Designing an antibody Fv against a Chryseobacterium sorting domain

Our target was a T9SS type A sorting domain-containing protein from an unclassified Chryseobacterium, possibly just one domain of it.

The target sequence: MLSTKENNISHQIKIYPNPVNDIIFIKNGEDIKSFQIVDATGRIVLKETLEKNFINIQQLVSGQYILQIIKSNGTETFKFIKK

The starting Fv: VH: DVQLQESGPSLVKPSQTLSLTCSVTGDSISYGSWSWIRKFPGNRLEYMGYVGYDGKAYYNPSLKSRISITRDTSKNQYYLDLNSVTTEDTATYYCANVNKGYWGQGTLVTVSA VL: DIVLTQSPATLSVTPGNSVSLSCRASQSVLLMLHWYQQKSHESPRLLIKAADDRMSGIPSRFSGSGSGTDFTLSINSVETEDFGMYFCQQSRSLPYTFGGGTKLEIK

Predicted complex (target, then binder):
Amino acid sequence: MLSTKENNISHQIKIYPNPVNDIIFIKNGEDIKSFQIVDATGRIVLKETLEKNFINIQQLVSGQYILQIIKSNGTETFKFIKK
Amino acid sequence: DVQLQESGPSLVKPSQTLSLTCSVTGDSISYGSWSWIRKFPGNRLEYMGYVGYDGKAYYNPSLKSRISITRDTSKNQYYLDLNSVTTEDTATYYCANVNKGYWGQGTLVTVSA
Amino acid sequence: DIVLTQSPATLSVTPGNSVSLSCRASQSVLLMLHWYQQKSHESPRLLIKAADDRMSGIPSRFSGSGSGTDFTLSINSVETEDFGMYFCQQSRSLPYTFGGGTKLEIK
Repeated sequence: MLSTKENNISHQIKIYPNPVNDIIFIKNGEDIKSFQIVDATGRIVLKETLEKNFINIQQLVSGQYILQIIKSNGTETFKFIKK
Repeated sequence: DVQLQESGPSLVKPSQTLSLTCSVTGDSISYGSWSWIRKFPGNRLEYMGYVGYDGKAYYNPSLKSRISITRDTSKNQYYLDLNSVTTEDTATYYCANVNKGYWGQGTLVTVSA
Repeated sequence: DIVLTQSPATLSVTPGNSVSLSCRASQSVLLMLHWYQQKSHESPRLLIKAADDRMSGIPSRFSGSGSGTDFTLSINSVETEDFGMYFCQQSRSLPYTFGGGTKLEIK
């Protein structure tokens, strides 16, 4: 079929906003099972199933984080800044 | 299987401190938020606060400086202290992780002279 | 604080009939509105998370709908085990708040 570049852009999971205050919104997240968030020290700070296309991060302190999204066929990783 | 279990006294005198323990099995309190919630006579529920992954707590402003929520990750337990109680603090107290839908069975605490 | 107003306060129903329970928020909670069931002498049981996401093990006769400020819990063909208290809870803003509850009782 088509090149991976064209289809990856159209169907990639995206998170916004970044930087983010309290809620991370997820675009194209229909196949997500769960997620975890890791802080700059490598500590898992959140680990939950995902029911809707948003994540409440109100409890996180300001800083840099890694969001790992777990799908049925793999994982995707995103960096974000909590304000 | 995740279980939360409240423990502590069922009767506390006015002006004393109400102290409760939540013991958690099947999940780690080292991540997420772990809450205390109470249900007054008449079915009104009040969110009291939580202790977070970093050991810092959030407190409902309605409880002002009377409340303390702490944890001990080595025991996988977290705690509620409510100071200067009155009869209006009589309620069933629950430990909970509301984001995951985990609730303890609840413990009735009566504040009475 | 976000106030959640549940109506009616009491709902009498004959088993087999369907009902709808209302929860209105004083300001938008987006989809961050959750429904609990609480029977006598039991802890609250999460039925619906995030407006319409039914929890594992919850019968399909329970469904949720709504967004923003107006939310509904629907129970199709009420069974005798469904009687008890129902609460909504918002997680948009701290402190999280609960509605005053709807008592579902046998007619």

Every structure and outcome here was computed, and no binding was measured in an assay. Numbering runs sequentially along each chain, not by an antibody convention, and residues labelled heavy or light are the binder's.

The site spanned several strands and loops of the target. The heavy chain met the stretch from Ile44 to Lys47, along with Gln59, Leu60, Val61 and Tyr65. The light chain covered the hydrophobic Ile23 and Phe54, the charged Glu51 and Lys52, and the polar Asn56 and Gln58. Each mutant was built on the running best and compared with it.

Mutant 1. We begin with heavy Y53F plus light L94Y, and the predicted result was a large loss of binding relative to the starting design. Heavy Tyr53, in CDR-H2, had rested against target Arg43, Val45 and Leu60 and hydrogen-bonded to Tyr65 and the Val61 backbone. Light Leu94, in CDR-L3, had leaned on target Gln58. The mutant could not be placed reliably. Phenylalanine lacks tyrosine's hydroxyl, which makes the heavy substitution a suspect, but the pair could not be separated here.

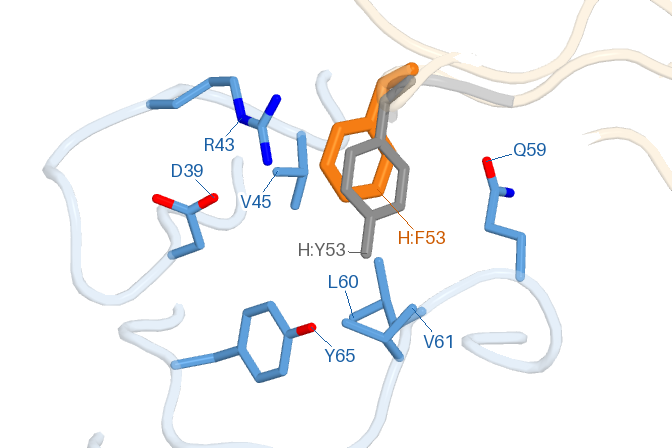
Heavy Y53F, laid onto the earlier pose, near target Val45, Val61 and Tyr65, with the old side chain gray, the new one orange and target residues blue. Only one of the repeated predictions is pictured each time, with dashes for its possible hydrogen bonds; the discussion ignores those that don't recur across predictions.

Mutant 2. The way I see it, light L94A was a loss for predicted binding. Leucine had reached target Gln58, whereas with alanine the complex had no dependable pose. A lone methyl group was probably too short to preserve that contact.

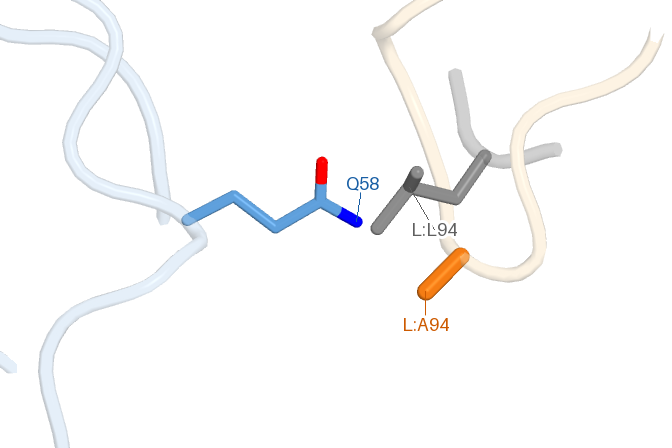
Light L94A beside target Gln58.

Mutant 3. Heavy K56N with light D53V gave a large gain in predicted affinity. Light Asp53, in CDR-L2, had pressed against target Glu51, one negative charge beside another. Valine kept the contact without the charge, and light Ala50 gained contact with target Phe54. Heavy position 56, in CDR-H2, had no steady partner before or after. Relief of repulsion is my preferred explanation, though neither substitution was tried alone. Both were carried forward in the new running best.

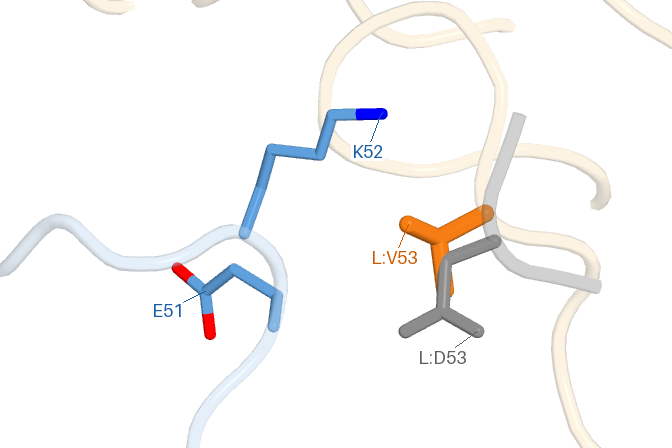
Light D53V beside target Glu51 and Lys52.

Mutant 4. The binder bearing light A50W was predicted to perform much like the running best. Alanine, in CDR-L2, had touched target Lys52 and Phe54. Tryptophan kept both and added Glu51, while light Met32 picked up target Asn56. There was evidently room for a big ring, but the extra contact brought no clear benefit, so alanine stayed.

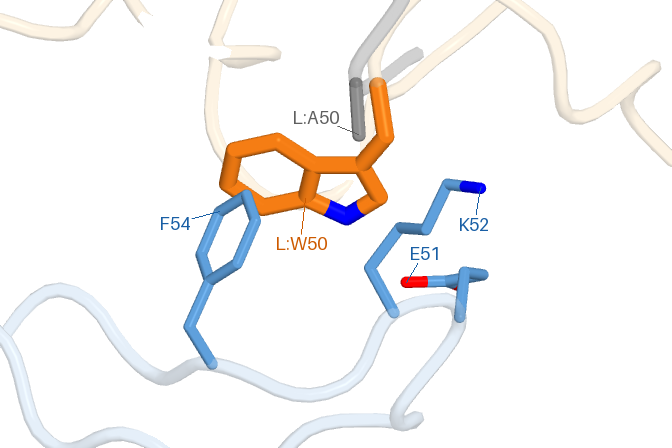
Light A50W among target Glu51, Lys52 and Phe54.

Mutant 5. For heavy Y53T with heavy N99L, the computed result was a large loss. Threonine touched target Val45 and bonded to its backbone, but gave up tyrosine's links to Leu60, Val61 and Tyr65. In CDR-H3, heavy Asn99 had only grazed target Glu48 and Gln59, and leucine settled on Asn56 instead. Heavy Asp54 now paired with target Arg43 but approached the like-charged Asp39, and the light chain lost contacts with Ile23 and Phe54. I suspect threonine was too short for tyrosine's job, although the leucine may have contributed.

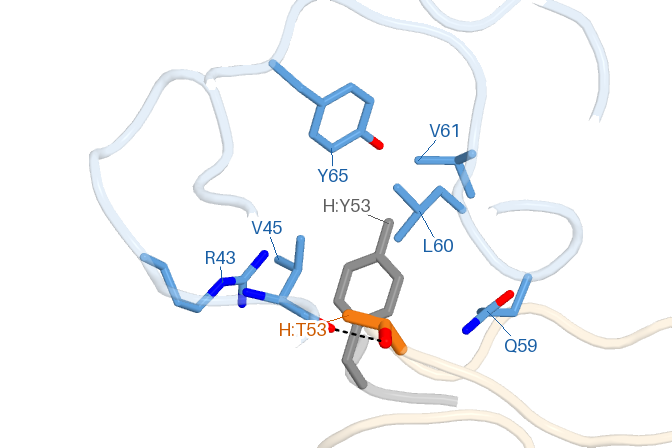
Heavy Y53T near target Val45, Leu60, Val61 and Tyr65.

Mutant 6. As I read it, heavy D54S was a non-event for predicted binding. This CDR-H2 aspartate had only brushed target Arg43 and Val61, and serine brushed just Val61. Heavy Asn56 gained a hydrogen bond to the target Gln59 backbone, while light Ala50 slipped off Phe54. The position seemed peripheral, and the substitution was not kept.

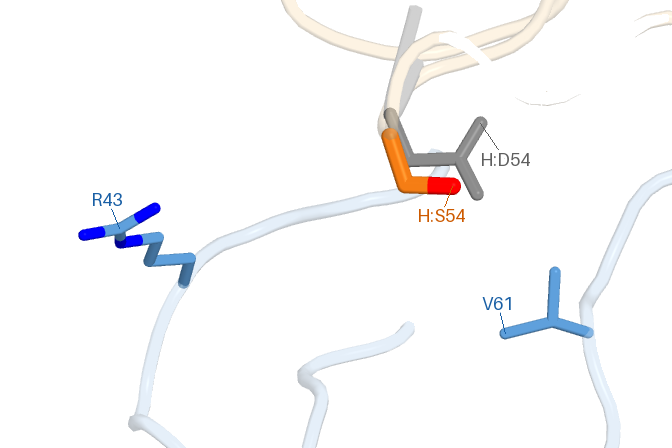
Heavy D54S near target Arg43 and Val61.

Mutant 7. Light L94F lowered the predicted affinity. Where leucine had sat against target Gln58, phenylalanine scarcely reached it. Added bulk alone apparently did not help, perhaps because a purely hydrophobic ring settled poorly beside this polar loop.

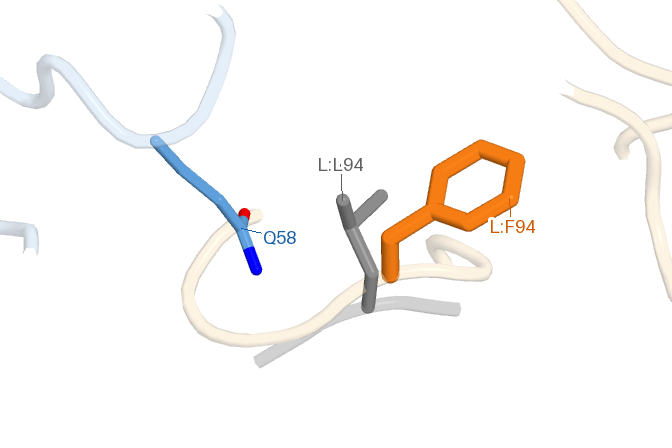
Light L94F beside target Gln58.

Mutant 8. The binder bearing heavy G32K was predicted to underperform the running best by a wide margin. Glycine, in CDR-H1, had made a backbone-to-backbone hydrogen bond with target Val45. Lysine lost it and merely skimmed Gln59. Heavy Tyr53 also lost its bond to target Val61, and light Ala50 left Phe54, though light Leu30 gained Phe25. Most likely the two backbones had been too close to admit a long side chain.

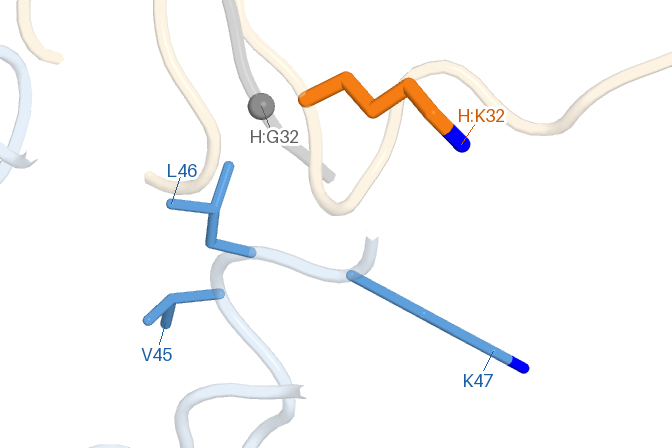
Heavy G32K alongside target Val45, Leu46 and Lys47.

Mutant 9. Next came heavy S33N, and the modelled result was a loss of binding. In the running best, this CDR-H1 serine made only faint contact with target Gln59. Asparagine both lay against Gln59 and hydrogen-bonded to it. That looked like progress, so the contacts did not explain the outcome.

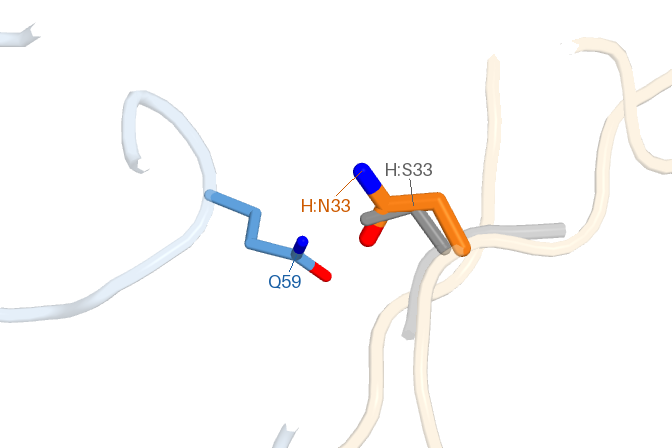
Heavy S33N beside target Gln59.

Mutant 10. To my eye, light L30G with light Y96N was a large loss for predicted binding. Light Leu30, in CDR-L1, had lightly touched target Ile23 and Phe25, and light Tyr96, in CDR-L3, had lightly touched Asn56 and Gln58. The mutant had no trustworthy pose. Such faint contacts hardly accounted for that. Either side chain might have supported the binder's own loops, but I could not tell which mattered.

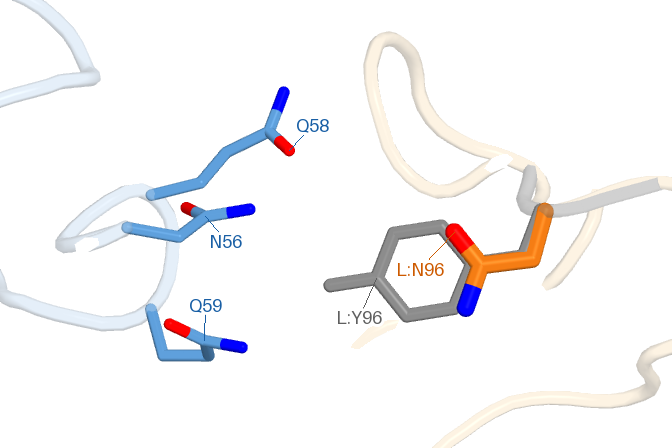
Light Y96N, laid onto the earlier pose, near target Asn56, Gln58 and Gln59.

Mutant 11. Light D52Q brought a steep drop in predicted affinity. The CDR-L2 aspartate had formed a salt bridge with target Lys52, and with neutral glutamine no convincing complex emerged. I infer that this charge pair helped hold the light chain in place. Notice how local the electrostatics were: light position 52 faced a lysine, while its neighbour at 53 faced a glutamate.

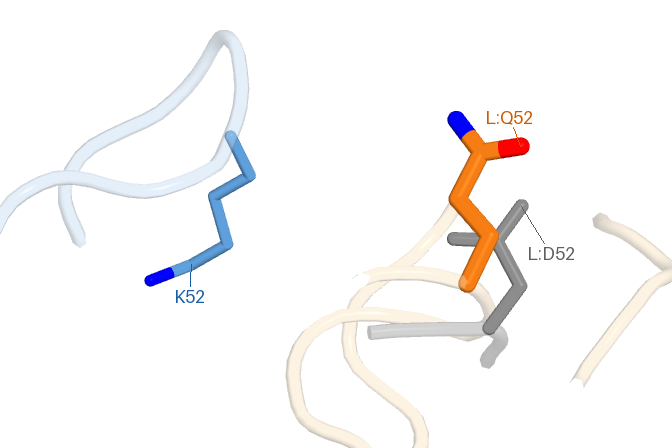
Light D52Q beside target Lys52.

Mutant 12. The binder bearing heavy K100R was expected to bind about as well as the running best. This CDR-H3 lysine had lain against target Glu48, and arginine did the same. Either long, positive side chain seemed acceptable beside that acid, and lysine stayed.

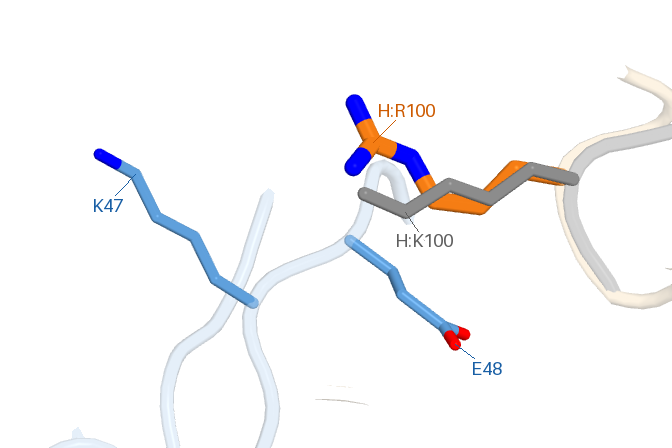
Heavy K100R near target Lys47 and Glu48.

Mutant 13. For light L94Y on its own, the predicted result was a gain over the running best. Tyrosine sat against target Gln58, as leucine had, while light Ala50 lost its touch on Phe54. Since phenylalanine had done worse, the hydroxyl presumably suited these polar surroundings, although no hydrogen bond from it was evident. This also pointed toward heavy Y53F as the trouble in the first mutant, albeit on a different background. Light Tyr94 was carried forward.

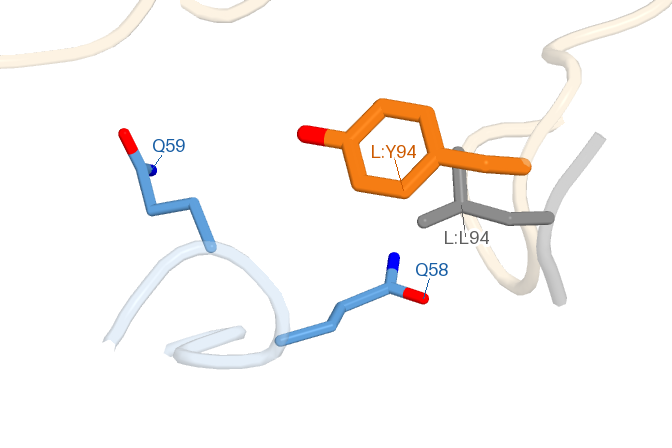
Light L94Y near target Gln58 and Gln59.

Mutant 14. In my view, light M32V was a large loss for predicted binding. Methionine, in CDR-L1, had spanned target Ile23 and Phe54, whereas valine reached only Phe54. Light Lys49 also lost its packing against target Glu51. Light Ala50 regained Phe54 and light Arg92 formed a salt bridge with target Asp22, but these did not compensate. The hydrophobic patch appeared to need methionine's length and flexibility.

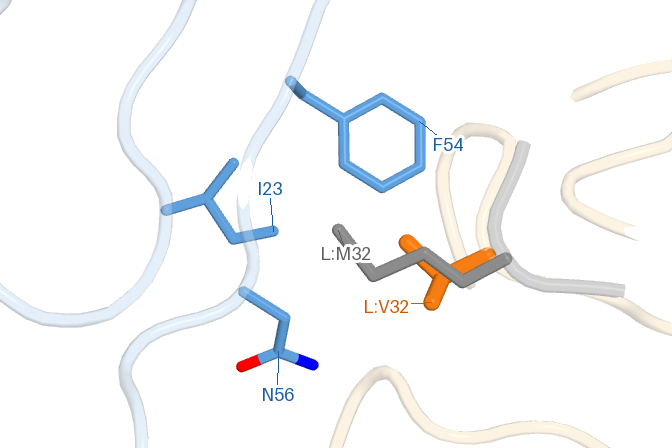
Light M32V near target Ile23, Phe54 and Asn56.

Mutant 15. Light L30E with light Y94G cut the predicted affinity sharply. Light Leu30 had grazed target Ile23 and light Tyr94 had covered Gln58, and neither replacement held a steady contact. Light Arg92 paired with target Asp22, but heavy Lys100 and light Lys49 lost their packing on Glu48 and Glu51. Stripping position 94 fitted the earlier alanine result, though a charge near a hydrophobic patch could also have hurt.

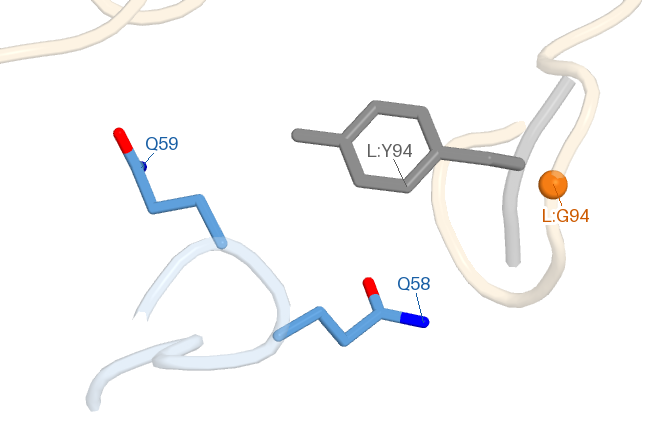
Light Y94G near target Gln58 and Gln59.

Mutant 16. The binder bearing heavy Y31I was predicted to outperform the running best. The CDR-H1 tyrosine had lain on target Ile44 and Lys47. Isoleucine kept Ile44 and traded Lys47 for Leu46, plausibly a better match for an aliphatic side chain. Light Arg92 gained a backbone hydrogen bond to target Asn56, while contacts fell away between heavy Tyr53 and Arg43, heavy Lys100 and Glu48, and light Val53 and Lys52. The substitution was kept.

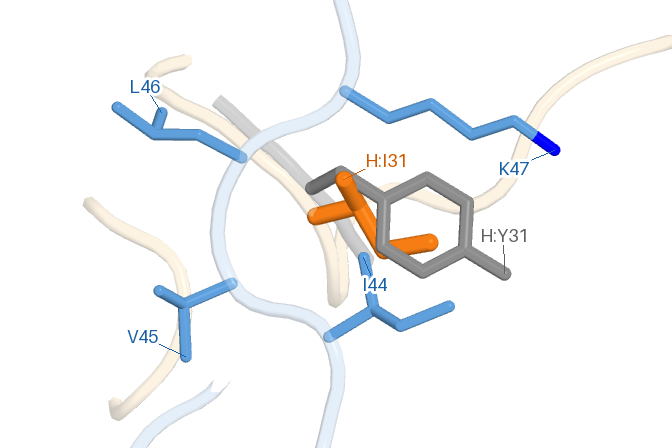
Heavy Y31I alongside target Ile44, Val45, Leu46 and Lys47.

That mutant was the best overall, carrying heavy Y31I and K56N with light D53V and L94Y. Its predicted binding was far better than the starting design's, and its interface was modelled with confidence. In it, heavy Asn56 touched target Val61 and bonded to the Gln59 backbone, while light Tyr94 lay against Gln58 and Gln59 and made a backbone hydrogen bond with Gln58.

The final Fv: VH: DVQLQESGPSLVKPSQTLSLTCSVTGDSISIGSWSWIRKFPGNRLEYMGYVGYDGNAYYNPSLKSRISITRDTSKNQYYLDLNSVTTEDTATYYCANVNKGYWGQGTLVTVSA VL: DIVLTQSPATLSVTPGNSVSLSCRASQSVLLMLHWYQQKSHESPRLLIKAADVRMSGIPSRFSGSGSGTDFTLSINSVETEDFGMYFCQQSRSYPYTFGGGTKLEIK

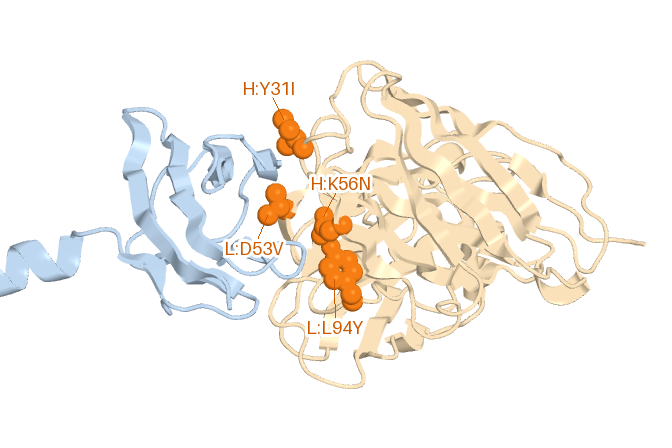
The whole final complex, with the target pale blue, the binder pale orange and the side chains that differ from the start as orange spheres.

So what did this target want? On the heavy chain, the predictions favored isoleucine at 31 against target Ile44 and Leu46, glycine at 32 for a close backbone approach to Val45, and serine over asparagine at 33 beside Gln59. They also favored keeping tyrosine at 53, within bonding reach of target Val61 and Tyr65, though it was never changed alone.

On the light chain, the predictions favored a long hydrophobic residue at 32 across target Ile23 and Phe54, aspartate at 52 opposite Lys52, and tyrosine at 94 against Gln58. Uncharged valine at light 53, beside target Glu51, was favored as a pair with heavy Asn56.

The swaps tried at light 50, heavy 54 and heavy 100 made little predicted difference. The things to avoid, on this computed evidence, were crowding heavy 32, shortening light 32, neutralizing light 52, putting alanine or phenylalanine at light 94, and probably placing an acid next to target Glu51.